Substitutions in a minibinder against an ArsR family transcriptional regulator

The target was an ArsR family transcriptional regulator from bacteria.

Target sequence: MYTGTTSKPVNTEKMQRAIFVLETLSDANSKQVLETIKGHRSTTFFELMIYTGINSEELEVLLDKLCDTGAIIQEEVGWHSRFSVDEKRLSALAACAKALARGARF

Starting binder sequence: SRRRRRRRRARRLRRRFLRALRELAETLGPDDAALVQELIAEVRRARTEAGIYAPMPRFLDRHPGNPRLTAGVAIAMLEAL

Modelled complex:
């Protein structure tokens, strides 16, 4: 039986966005960074290096990705960036990631 | 002001999410489209950014056996953000 049920395909940009969010939020180091920021309400880059033990090059990439998903907020305070989490936005992103992972199994 | 900025952000998010949900509904069969119309009504009633986010997890909880529908709604939310 041919499955003739075809919706409009999700365009490549939407698909790439969905994959990016799923991969970023599923990453173990990203989860560690998120939990660390959440536990301290806000942190600097240096504090995150100390708390997580993740080297500066990798941490910079992780923070860029997390900001791009919207999971964390970067604010400039004096000479330093501070990172914080919007709990409701993170909850929505986590629900989206879960739904996307479930859908990808098909 | 902070209050004015929050209202503008909420209106923008609602508009974008509603647009994405209507587009999704056009791609679905009539039963699934009706479910999306219910979600649209909830989002239209929202007054805050948090109120726009909140209906989505509830929608997912109501439709656990329909991953195509719930993934479509998740994609619509990500498009709006």

All structures and binding effects described here were predicted by computation, and none was measured in an experiment.

The first candidate carried L78W and L81V. Binder L78, on helix 4, lay against target A18, V21 and C96, and the terminal L81 against target L93. Predicted binding was about level with the parent sequence, which was kept. W78 met target V21, L93, C96 and A97, while V81 only grazed the surface, so a gain at one position may have offset a loss at the other.

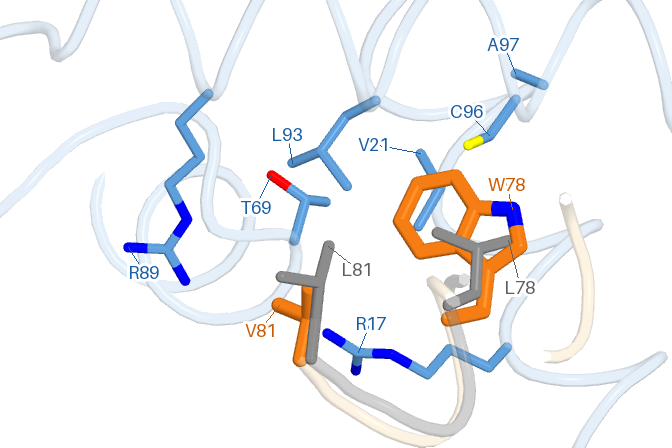
L78W and L81V, with old side chains in gray, new ones in orange, and target residues including V21, L93 and C96 in blue. The close-ups each come from a single predicted structure, whose polar contacts are dashed; some don't hold up in repeat predictions, and the text doesn't count them.

The next candidate combined A50F, where the helix 3 alanine touched target K88, with L78R at the leucine beside target A18, V21 and C96. It was predicted to underperform the parent sequence by a wide margin, and no reliable binding arrangement emerged. Putting a charge on a nonpolar patch was a plausible cause, although the bulky phenylalanine could also have contributed.

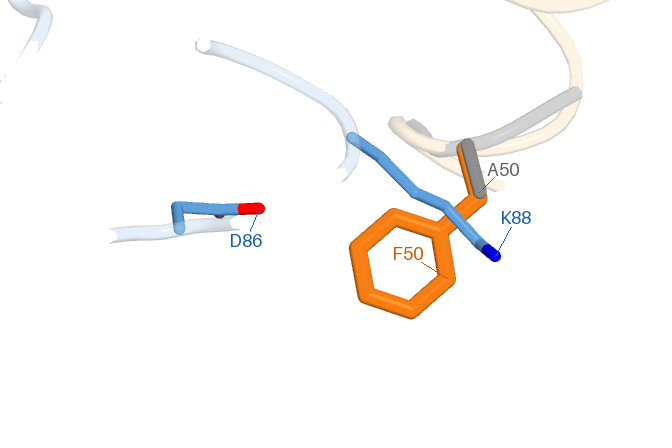
A50F, overlaid on the parent's pose, near target D86 and K88.

E79K reversed the charge of a helix 4 glutamate that formed a salt bridge with target K14. The swap gave a weaker predicted binder that could not be placed with confidence. Repulsion between the two lysines probably replaced the earlier attraction.

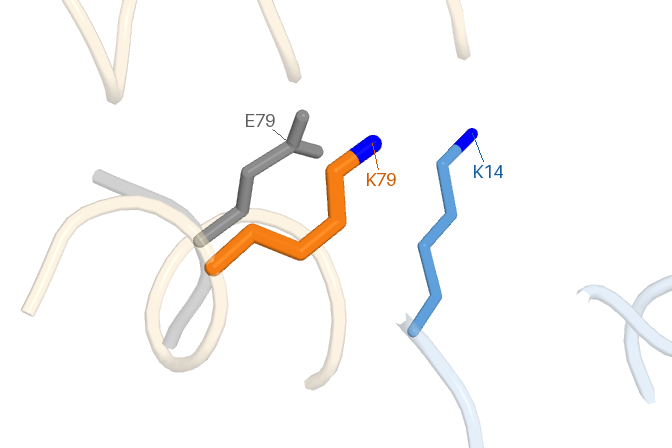
E79K beside target K14.

A74W enlarged a helix 4 alanine that nestled against target C96 and L100. Predicted binding fell sharply. The complex had no dependable geometry, suggesting that the indole ring did not fit where the helices approached closely.

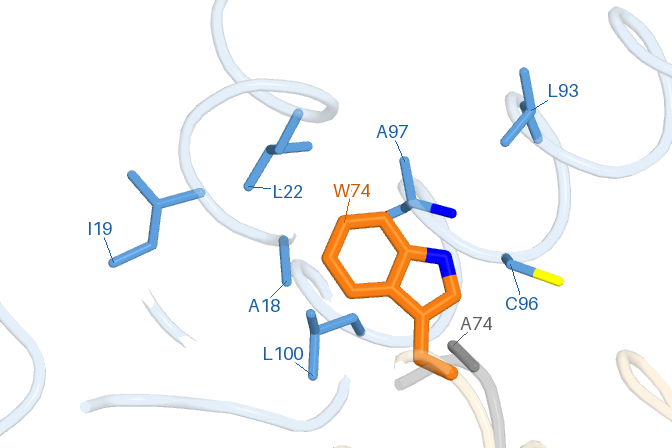
A74W among target residues including L93, C96 and L100.

E23D shortened a helix 1 glutamate that also paired with target K14. In predicted binding, the candidate roughly matched the parent sequence and was not adopted. D23 held no lasting target contact, so this salt bridge appeared dispensable.

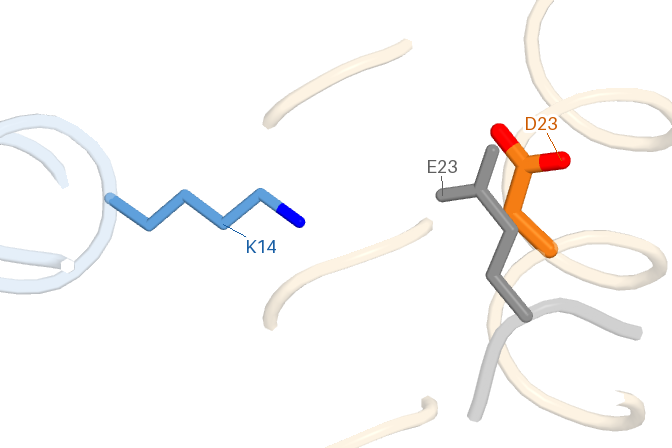
E23D near target K14.

A74G removed the binder methyl group that touched target C96 and L100. The result was a much weaker binder in the prediction, without a settled pose. Glycine probably left a gap in the packing, and its flexibility may also have destabilized the helix.

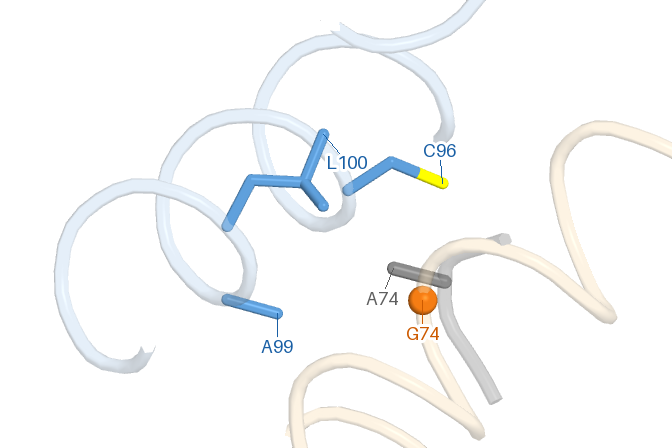
A74G near target C96, A99 and L100.

T70N and A74T changed a threonine that brushed target A99 and the alanine facing target C96 and L100. Computed binding dropped far below the parent sequence, and the binder's placement was uncertain. The branched, polar T74 may have suited the tight site poorly, but its effect could not be separated from that of T70N.

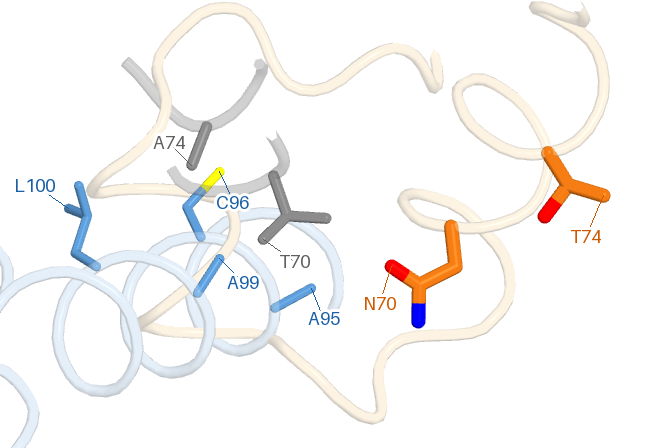
A74T and T70N, overlaid on the parent's pose, near target C96, A99 and L100.

A74M and L78E replaced two binder residues that together covered target A18, V21, C96 and L100. The pair was predicted to fall far short of the parent sequence, and no trustworthy complex resulted. Crowding by methionine, burial of the glutamate's charge, or both could have been responsible.

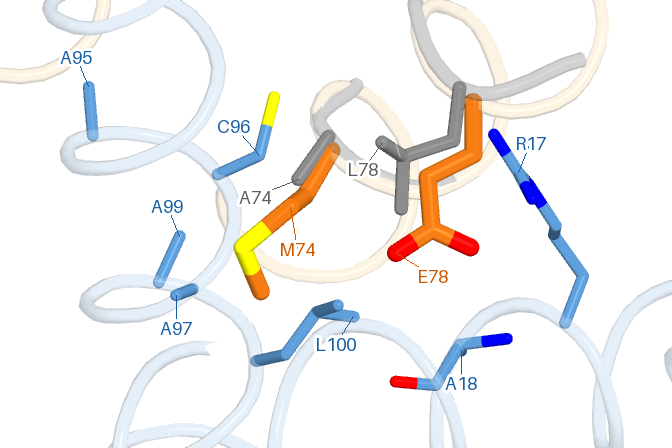
L78E and A74M, overlaid on the parent's pose, near target A18, C96 and L100.

P57I replaced a helix 3 proline resting on target A95. This made a much stronger predicted binder, which became the parent sequence. I57 covered target A92 as well as A95, and binder L60 reached target C96. Target R89 lost its polar links to binder E49 and Y53, but also its like-charged neighbor, binder R9. Isoleucine probably covered the small alanines better while restoring the backbone hydrogen bond donor that proline lacks.

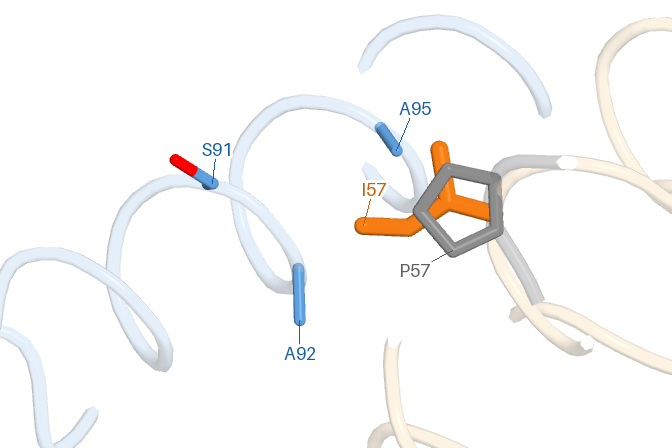
P57I against target S91, A92 and A95.

Y53I removed a helix 3 aromatic ring lying along target K88 and A92. Predicted binding stayed about flat, and the parent sequence kept its tyrosine. I53 touched only target K88, while binder E49 regained its salt bridge to target R89 and binder R9 again approached that arginine. These shifts may have roughly cancelled.

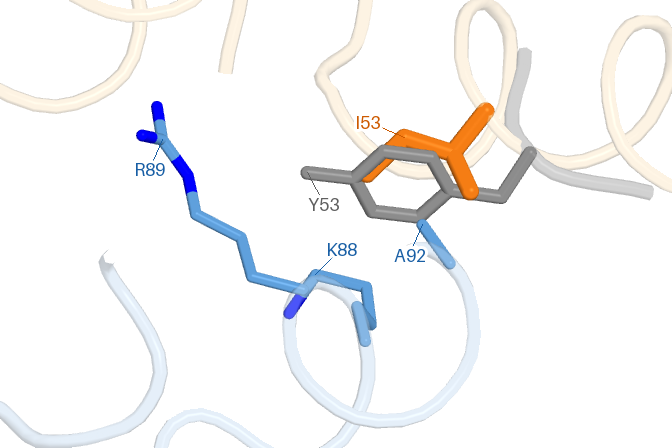
Y53I near target K88, R89 and A92.

A33M and P64E changed a helix 2 alanine with no stable target contact and a loop proline that skimmed target R102. The candidate outperformed the parent sequence in predicted binding, and both substitutions were carried forward. E64 formed a salt bridge with target R102, M33 made no lasting contact, and binder L60 left target C96. The new charge pair was the likelier explanation, though neither substitution was tested alone.

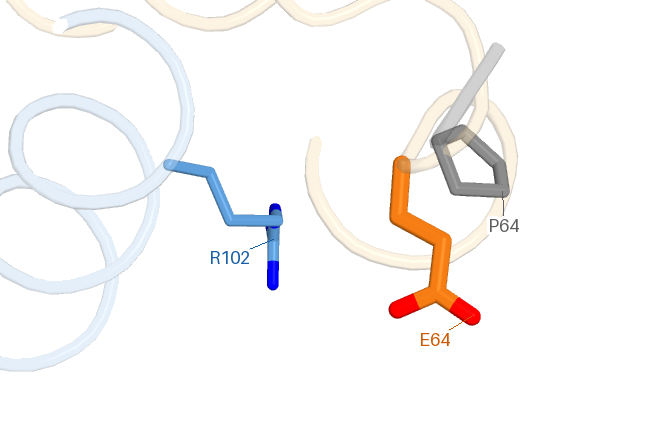
P64E beside target R102.

G51D and E79Y altered a helix 3 glycine without a steady partner and the glutamate paired with target K14. The candidate was expected to bind much like the parent sequence and was set aside. D51 found no partner either, but Y79 lay against target E13, K14 and R17 and hydrogen bonded to E13. These contacts, with others gained at target R89 and L100, may have compensated for the lost salt bridge.

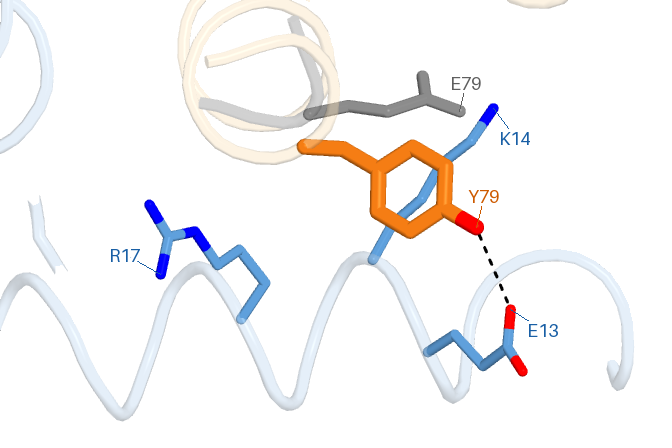
E79Y near target E13, K14 and R17.

I57F and P67T came next. The isoleucine by then touched target S91, A92 and A95, and the helix 4 proline touched target F106. Predicted binding rose, and this candidate became the parent sequence. F57 covered the same residues, T67 leaned on target R102, and binder M56 gained target A92 and C96. Binder E49 paired with target R89, while binder A74 lost target L100. The broad ring plausibly suited the shallow surface left by small side chains, although the two substitutions were not separated here.

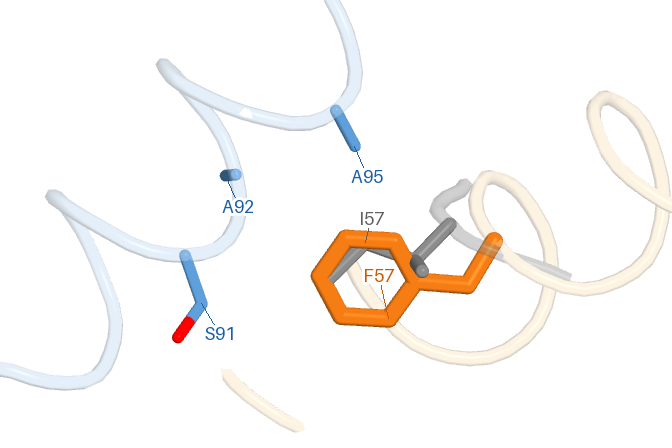
I57F against target S91, A92 and A95.

Y53I was then tried in this new background, where the tyrosine lay along target K88, R89 and A92. It was predicted to underperform the parent sequence. I53 kept target K88 and A92 but missed R89. The tyrosine had not been touching R89 when the same substitution proved neutral, so there may now have been more to lose.

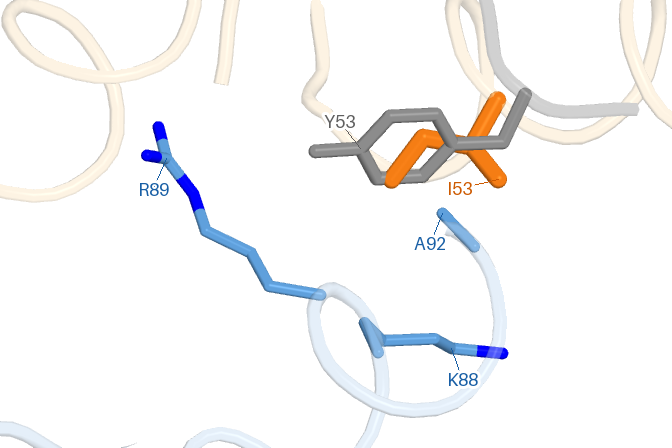
Y53I with target K88, R89 and A92.

Y53I and F57I together removed the binder rings covering target K88, R89, S91, A92 and A95. The swap produced a weaker predicted binder. I53 retained only target K88, and although I57 kept the phenylalanine's partners, binder M56 lost target A92 and C96. The rings may have helped seat this whole stretch of helix 3.

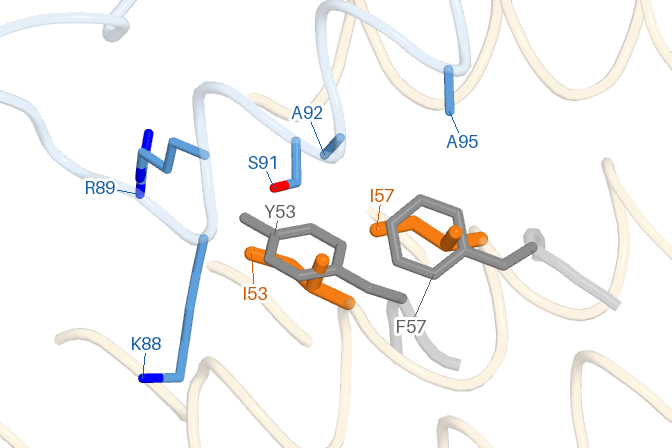
F57I and Y53I near target K88, R89, S91, A92 and A95.

T67P and E79Y changed the threonine touching target R102 and the glutamate paired with target K14. Computed binding was essentially unchanged, and the parent sequence stood. P67 met target R102 and F106, and Y79 met target E13 and K14. Since E79Y had also appeared in an earlier neutral candidate, this hinted that position 67 accepted either proline or threonine.

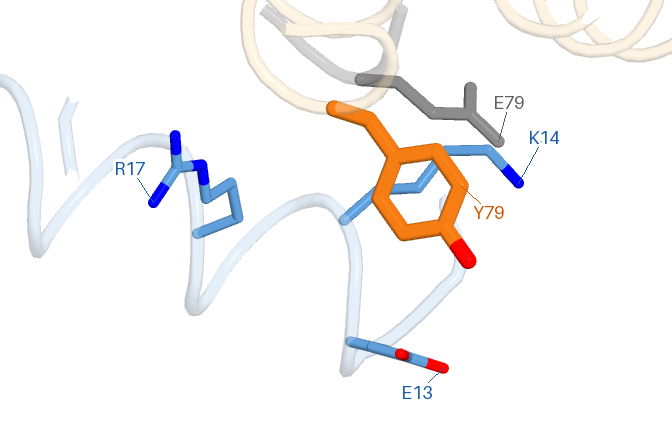
E79Y with target E13, K14 and R17.

Y53I and T67P replaced the tyrosine along target K88, R89 and A92 and the threonine beside target R102. In the prediction, this candidate trailed the parent sequence by a large margin. I53 touched only target A92, while P67 met target R102 and F106. Lost packing along the two basic side chains probably mattered, but the contacts did not fully explain why the drop exceeded that of Y53I alone.

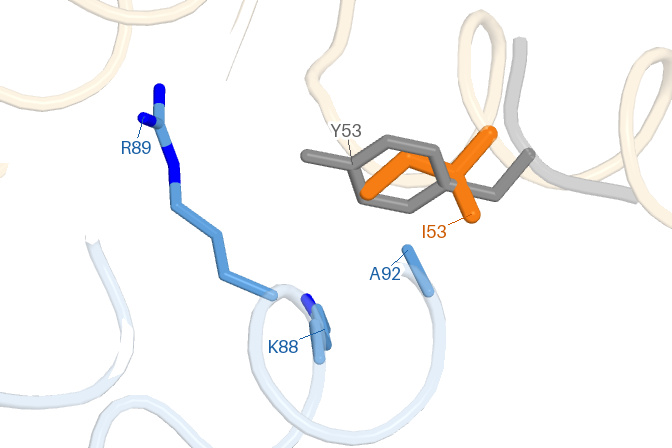
Y53I beside target K88, R89 and A92.

F57V and E64D shrank the ring over target S91, A92 and A95 and the glutamate paired with target R102. The binder ended up with weaker predicted affinity. V57 reached only target A95, D64 scarcely met target R102, and binder M56 lost target A92 and C96. Shorter reach at either position could have accounted for the decline.

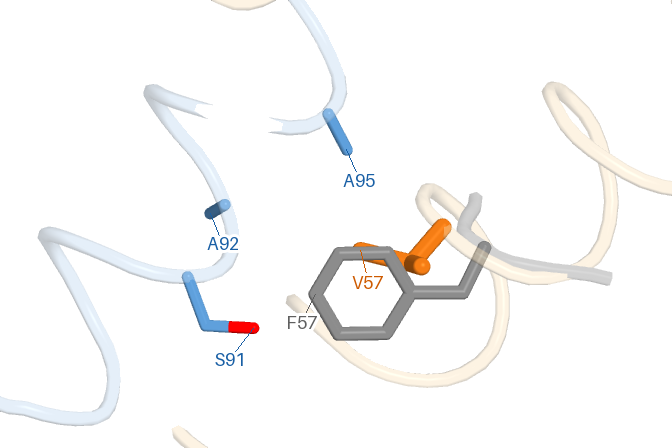
F57V near target S91, A92 and A95.

The best design overall carried A33M, P57F, P64E and P67T. It was predicted to bind far better than the starting binder, with a confidently modelled interface.

Final binder sequence: SRRRRRRRRARRLRRRFLRALRELAETLGPDDMALVQELIAEVRRARTEAGIYAPMFRFLDRHEGNTRLTAGVAIAMLEAL

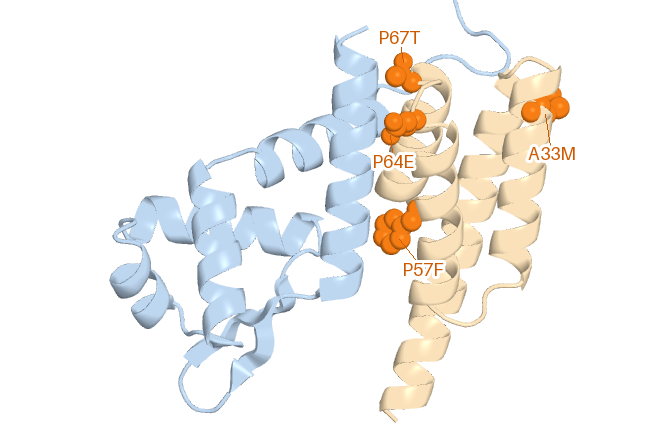
The final complex, with the target in pale blue, the binder in pale orange, and side chains that differ from the start as orange spheres.

The predictions favored a close, nonpolar fit along the target helix bearing A92, A95, C96 and L100. On binder helix 4, they favored alanine at 74: tryptophan and glycine were each very costly, as were pairs containing threonine or methionine. Position 78 suited a hydrophobic side chain facing target V21 and C96, and both candidates with a charge there fared very poorly, though each carried another substitution. On helix 3, the predictions favored a large hydrophobic residue such as phenylalanine or isoleucine over proline at 57, and tyrosine over isoleucine at 53 in the final background.

Around this core, the predictions favored a glutamate at binder position 64, long enough to reach target R102, although it was only ever changed alongside another position. Near target K14, binder position 79 accepted glutamate or tyrosine while lysine was disfavored, and the salt bridge from binder position 23 could be lost at little predicted cost.